The target is a GIY-YIG domain-containing protein, and the sequence used here may cover just one domain of it. Its site combines a stretch of β-strand with neighbouring helices and loops, and the binder is a nanobody (VHH) of 119 residues.

Target sequence: MKTYYVYILSCSDGSYYTGVTSNLTQRLEDHQHKKHLNSYTSSRLPVELAYYCTFTEITIAIATEKQIKKWSRAKKEALINEEYDLLPNLAKKKFKK

Starting nanobody: QLQLVESGGGLVQPGGSLRLSCEASGFTQPPIVMYWYRQAPGKQRELVAFILISGSTAYADSVKGRFTISRDNAKNTVYLQMNSLRPEDTAIYYCVTLYEVNDAIRRYWGKGTPVTVSS

The two are predicted to dock like this:
Amino acid sequence: MKTYYVYILSCSDGSYYTGVTSNLTQRLEDHQHKKHLNSYTSSRLPVELAYYCTFTEITIAIATEKQIKKWSRAKKEALINEEYDLLPNLAKKKFKK
Amino acid sequence: QLQLVESGGGLVQPGGSLRLSCEASGFTQPPIVMYWYRQAPGKQRELVAFILISGSTAYADSVKGRFTISRDNAKNTVYLQMNSLRPEDTAIYYCVTLYEVNDAIRRYWGKGTPVTVSS
Repeated sequence: MKTYYVYILSCSDGSYYTGVTSNLTQRLEDHQHKKHLNSYTSSRLPVELAYYCTFTEITIAIATEKQIKKWSRAKKEALINEEYDLLPNLAKKKFKK
Repeated sequence: QLQLVESGGGLVQPGGSLRLSCEASGFTQPPIVMYWYRQAPGKQRELVAFILISGSTAYADSVKGRFTISRDNAKNTVYLQMNSLRPEDTAIYYCVTLYEVNDAIRRYWGKGTPVTVSS
């Protein structure tokens, strides 16, 4: 059984990066230490994990990542701050208090 | 109950050292990431350092080379070794994590441990 992660990084300039991966720990290490992985995050270090959620199906994880990536800053901040009542439902996730 | 409890803060002179501890209890699996944040009076909270479950670390530029984060999985404890302390390091230091409960990610904060660097 394989777990997929959708995550949000908080960057040093106050911006957010959304991604999807099957190995969250390694991907976080790569963002932080491998400058060639992603030019956006490599120029905005340190980056910190601000949010993540898990999926068992890759297609749902990818769809969720694409959905969150398009969200406004306010919606991403609502997710990060656990203000789930302010958010539209995601395809698979029903947010709980 | 999920709990993070910090200790080790206090009053220290510039150039001194302190070791903060954060004991985690009630977590059924180790959190993927543990953070130290700090908040000085009148300022916003800022990231100090974090450590991943793998042992990999990252630091804010303002503390790099002076602070070291580490973890002891057997004790469910995370440490922040703070060396060469400066007055600008004065703040309340918080241990923080993200953890999934009932399909929802929640951020857990400790109560904080105050650190004062003053001559």

Every structure and every statement about binding here comes from computation, with no experiment behind it. Residues are numbered sequentially along each chain, not by an antibody scheme.

The target's strand runs from E48 to T54, flanked by a helix carrying L28 and E29 and a loop carrying E82. In the starting design, the binder's CDR2 lies against the helix, its Y35, Y37, L47 and F50 gather around target E48, and its CDR3 meets the strand and E82. Each variant below makes one edit to the best design so far, initially the starting nanobody.

The I105Y design comes out behind in the prediction. In CDR3, the original isoleucine rests against target Y51 and Y52, and its backbone hydrogen-bonds to target Y84. The tyrosine variant cannot be placed on the target with confidence, so it is only an inference that the larger ring is hard to fit beside the strand.

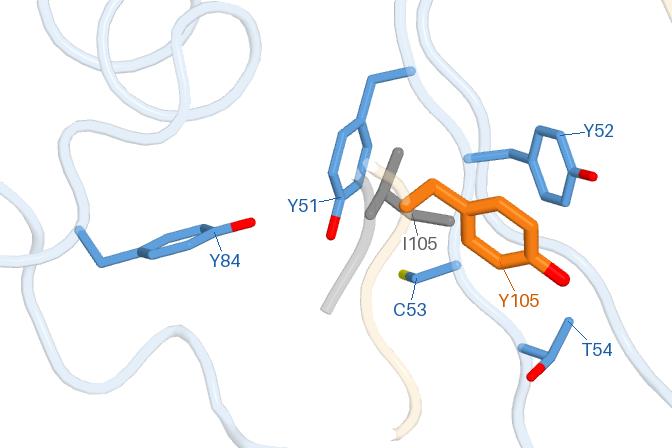
I105Y, with the old side chain in gray, the new one in orange, and target Y51, Y52, C53, T54 and Y84 in blue. In every panel, a dashed line is a polar contact in that particular model; the text goes by what most predictions agree on, which may be fewer bonds.

With R106L, the nanobody is predicted to bind more weakly. This CDR3 arginine lies against target E82 and forms a salt bridge with it. Leucine yields no reliable model of the complex, but a greasy, uncharged side chain is plausibly a poor partner for that carboxylate.

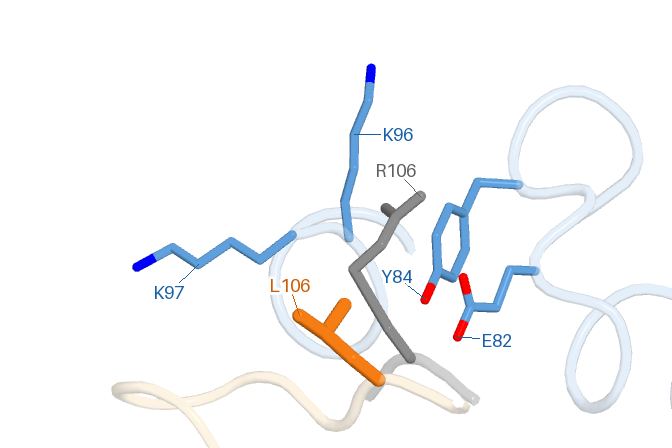
R106L, shown with target E82, Y84, K96 and K97.

Y99L puts the design behind in the prediction. Y99, also in CDR3, only grazes target Y52, and how the leucine variant sits on the target is uncertain. So marginal a contact does not explain the result.

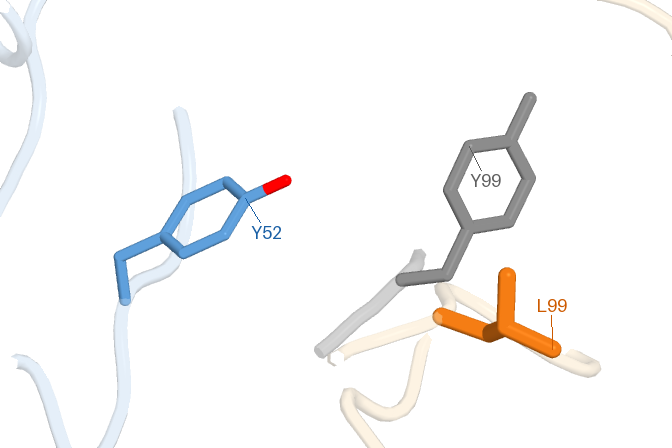
Y99L beside target Y52.

Y99M is predicted to bind more weakly than the best design so far. Methionine is more flexible than leucine, yet it too gives no dependable binding geometry. Since the tyrosine hardly meets the target, its ring may instead help to hold CDR3 in shape.

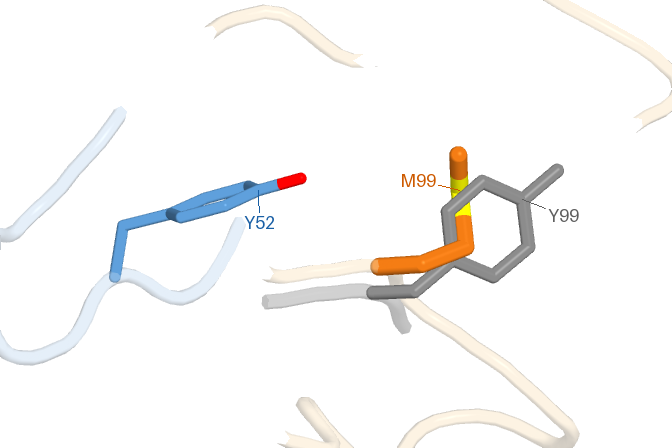
Y99M beside target Y52.

The D103G design comes out ahead in the prediction. The CDR3 aspartate has no consistent partner on the target, whereas the glycine hydrogen-bonds through its backbone to target K97. In CDR2, F50 gains contact with target Q32 and S56 a hydrogen bond to target E29, although binder I105 lets go of target Y51 and Y84. Glycine allows backbone angles that other residues resist, which may let the loop settle more comfortably. D103G is carried forward.

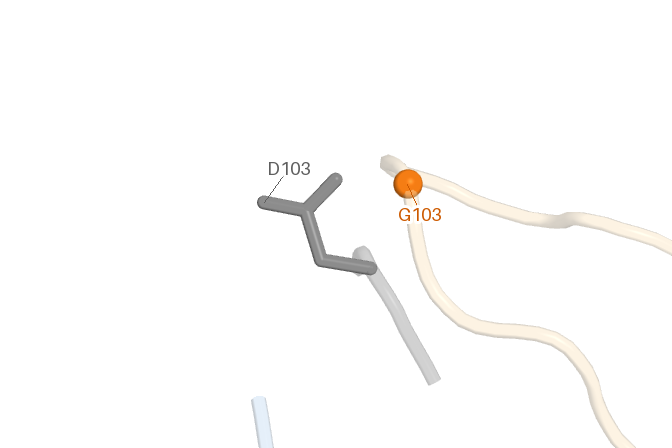
D103G, with no target residue near enough to be drawn.

Adding I105S gives a design predicted to bind far more tightly. The isoleucine at this stage simply leans on target Y52. Serine keeps that contact and hydrogen-bonds to the Y52 backbone through both its own backbone and its hydroxyl. Binder E100 also gains a backbone hydrogen bond to Y52 and settles against target Y52 and T54, while the link from binder G103 to target K97 is lost. A small polar residue probably lets CDR3 get close enough to pair with the strand's edge, where isoleucine or tyrosine would get in the way. The best design so far now carries D103G and I105S.

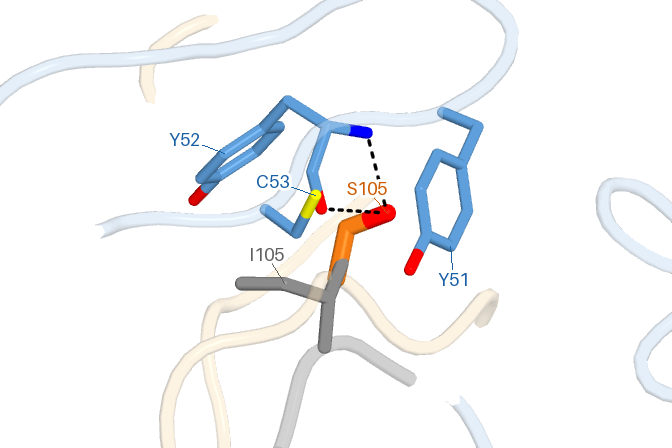
I105S alongside target Y51, Y52 and C53.

A104P leaves predicted binding about the same. The CDR3 alanine touches target Y51; proline extends this to target C53 and F95, and binder I32 picks up contact with target L24. The wider contact brings no evident benefit, and alanine stays.

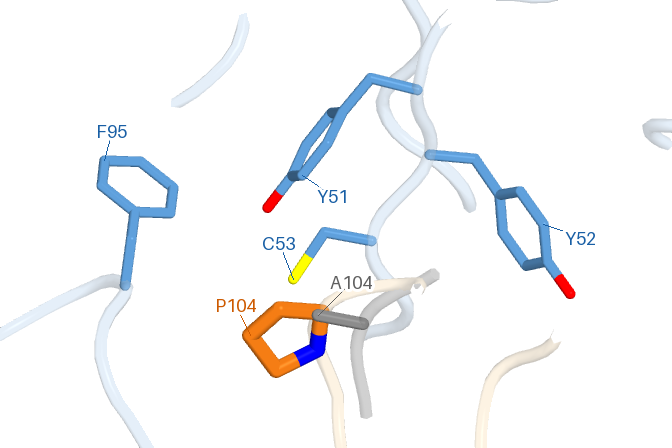
A104P, shown with target Y51, Y52, C53 and F95.

The Y35A design falls behind in the prediction. In CDR1, the tyrosine lies against target E48 and hydrogen-bonds to the backbone of target L49. Alanine scarcely reaches E48 and cannot make that bond. Binder Y37 gains contact with E48, but E100 loses part of its hold on the target strand and R106 loses its salt bridge to target E82. The long side chain at position 35 seems to steady the interface beyond its own contacts.

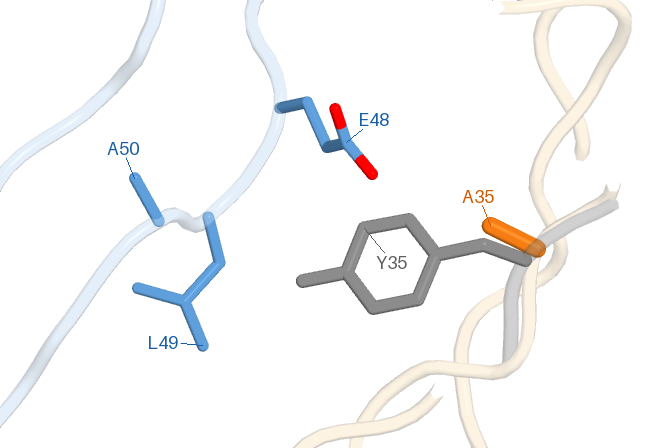
Y35A next to target E48, L49 and A50.

With R106K, the design comes out about level in the prediction. Lysine still rests against target E82, although the salt bridge is gone, as is the contact between binder L98 and target Y52. Taken with the earlier leucine variant, this suggests that a long, positively charged side chain suits the position even without a well-defined salt bridge. Arginine is kept.

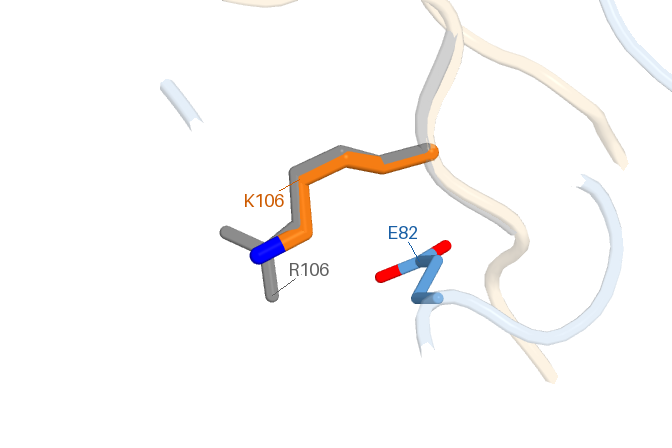
R106K beside target E82.

S54T makes no appreciable difference to predicted binding. The CDR2 serine hydrogen-bonds to E29 on the target helix, and threonine preserves the bond while adding some packing against the same residue. The hydroxyl they share appears to be the useful part, and the edit is not carried forward.

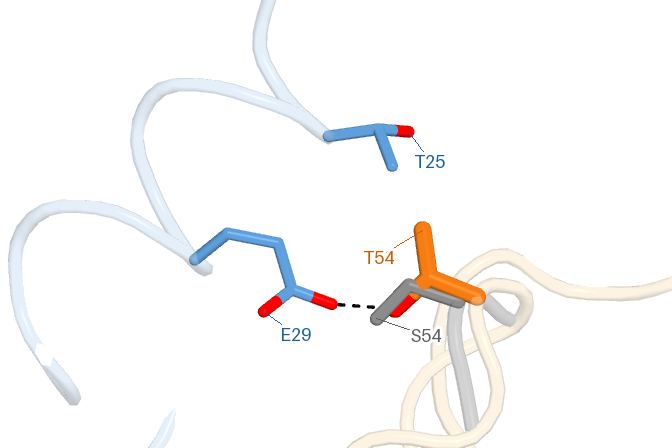
S54T, shown with target T25 and E29.

The Y35R design is predicted to bind about as tightly as the best design so far. Arginine exchanges the tyrosine's packing against target E48 for a salt bridge and keeps the hydrogen bond to the target L49 backbone; binder I32 also meets target L24. Tyrosine and arginine both reach that backbone and alanine does not, so length and a hydrogen-bond donor probably matter more here than an aromatic ring. Tyrosine remains in place.

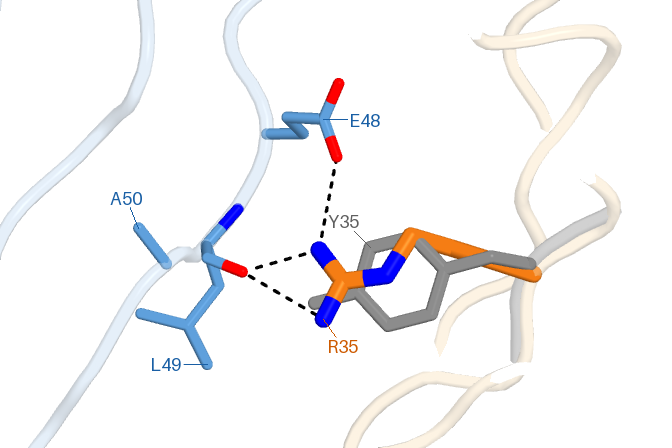
Y35R next to target E48, L49 and A50.

L98W comes out far behind in the prediction. The leucine, near the base of CDR3, nestles against target L49, A50 and Y52. Tryptophan touches these and Y51 too, but the hydrogen bonding around it changes. Binder E100 loses its contacts with target T54 and bonds to Y52 through its side chain instead of its backbone, while binder R106 and R107 find new bonds to the backbones of target K97 and L49, respectively. The likely reading is that the bulky ring pushes CDR3 out of its fit along the strand, at a cost the new contacts do not repay.

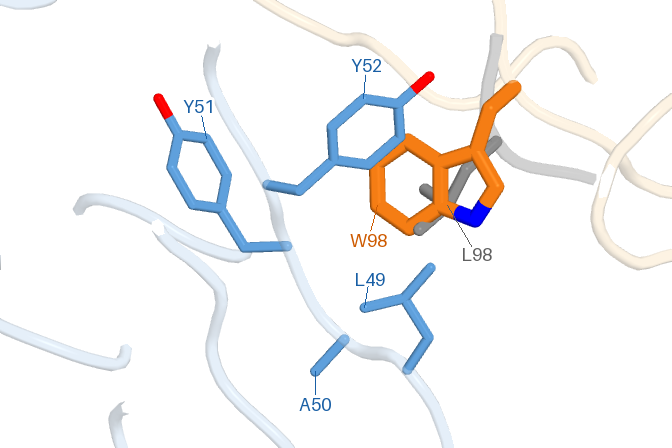
L98W against target L49, A50, Y51 and Y52.

With R107L, the nanobody is predicted to bind far more weakly. This CDR3 arginine ties parts of the site together, forming a salt bridge with target E48, a hydrogen bond to the target A50 backbone, and a bond from its own backbone to target E82. Leucine retains only a glancing contact with E82. Binder F50 also parts from E48, and binder E100 loses its backbone bond to target Y52. A shorter hydrocarbon side chain offers neither the charge nor the donors of arginine, which probably accounts for the loss.

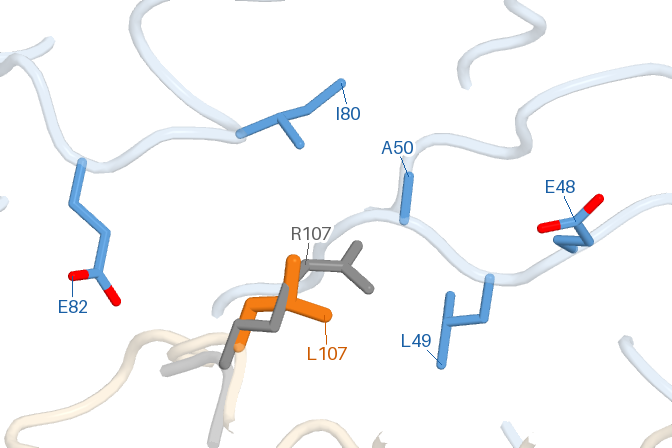
R107L, shown with target E48, L49, A50, I80 and E82.

The F50M design is roughly even with the best design so far in the prediction. The CDR2 phenylalanine covers target Q32, V47 and E48, whereas methionine keeps only Q32. The binder's framework may make up the difference, as Y37 gains packing against target E48 and L47 against target P46. Phenylalanine is retained.

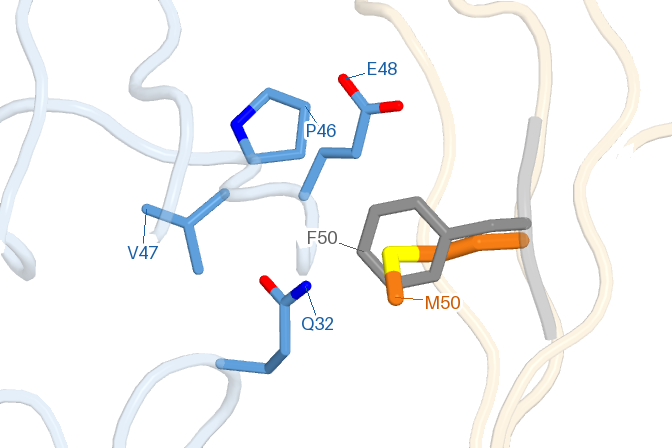
F50M among target Q32, P46, V47 and E48.

Predicted binding is essentially unchanged by I53S. Either side chain at this CDR2 position only brushes target T25, and elsewhere binder I32 gains contact with target L24. Tolerance of such different chemistry suggests that the position contributes little, and isoleucine stays.

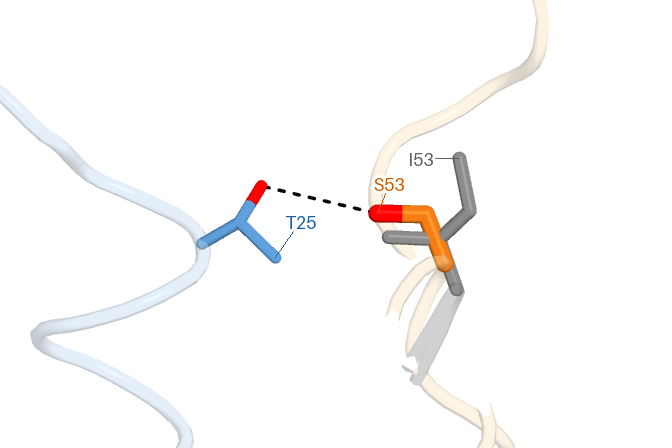
I53S near target T25.

The L98E design is predicted to bind far more weakly. Where leucine fits against target L49, A50 and Y52, the glutamate variant has no trustworthy placement from which to read contacts. Burying a carboxylate in this largely nonpolar patch, with acidic target residues nearby, is presumably costly.

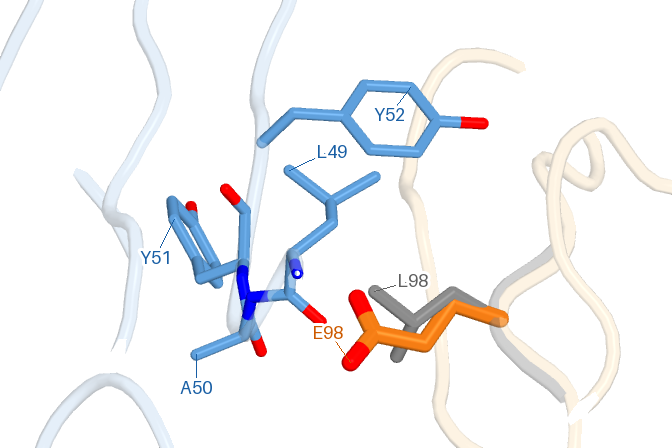
L98E laid onto the earlier design's pose, with target L49, A50, Y51 and Y52.

The best design overall carries D103G and I105S, and it comes out far ahead of the starting nanobody in the prediction. Its interface is modelled with confidence, with CDR3 running along the target strand so that the backbone of binder G103 pairs with that of target T54, and the backbone of binder S105 with that of target Y52.

Final nanobody: QLQLVESGGGLVQPGGSLRLSCEASGFTQPPIVMYWYRQAPGKQRELVAFILISGSTAYADSVKGRFTISRDNAKNTVYLQMNSLRPEDTAIYYCVTLYEVNGASRRYWGKGTPVTVSS

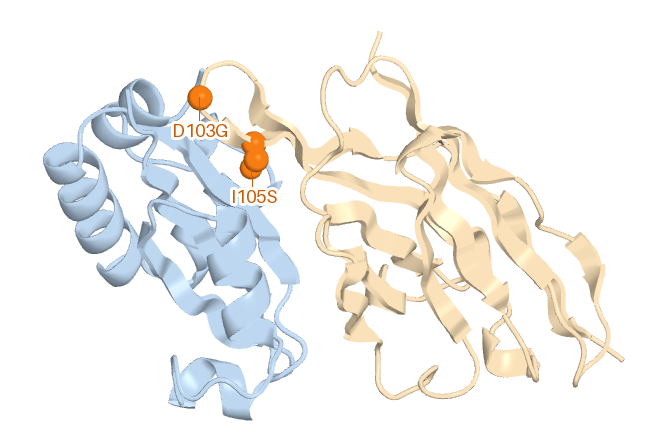
The whole final complex, with the target in pale blue, the binder in pale orange, and the side chains that differ from the start as orange spheres.

Against this target, the predictions favor a CDR3 that lies close along the strand and hydrogen-bonds to its backbone. On the binder, that means a flexible glycine at 103, a small hydroxyl-bearing serine at 105, a medium-sized nonpolar leucine at 98, and an arginine at 107 to engage target E48 and the A50 backbone. They also favor a long hydrogen-bond donor, tyrosine or arginine, at binder position 35, a positive residue at 106 facing target E82, and keeping tyrosine at 99. CDR2 is more forgiving in the variants tried, accepting methionine at 50, serine at 53 and threonine at 54.

The binder changes to avoid, by these predictions, are a large ring or a negative charge at 98, bulky side chains at 105, leucine in place of the arginine at 106 or 107, truncation at 35, and leucine or methionine at 99. Touching more of the target is not enough on its own: the modelled advantage goes to side chains whose size and polarity let CDR3 keep its fit along the strand.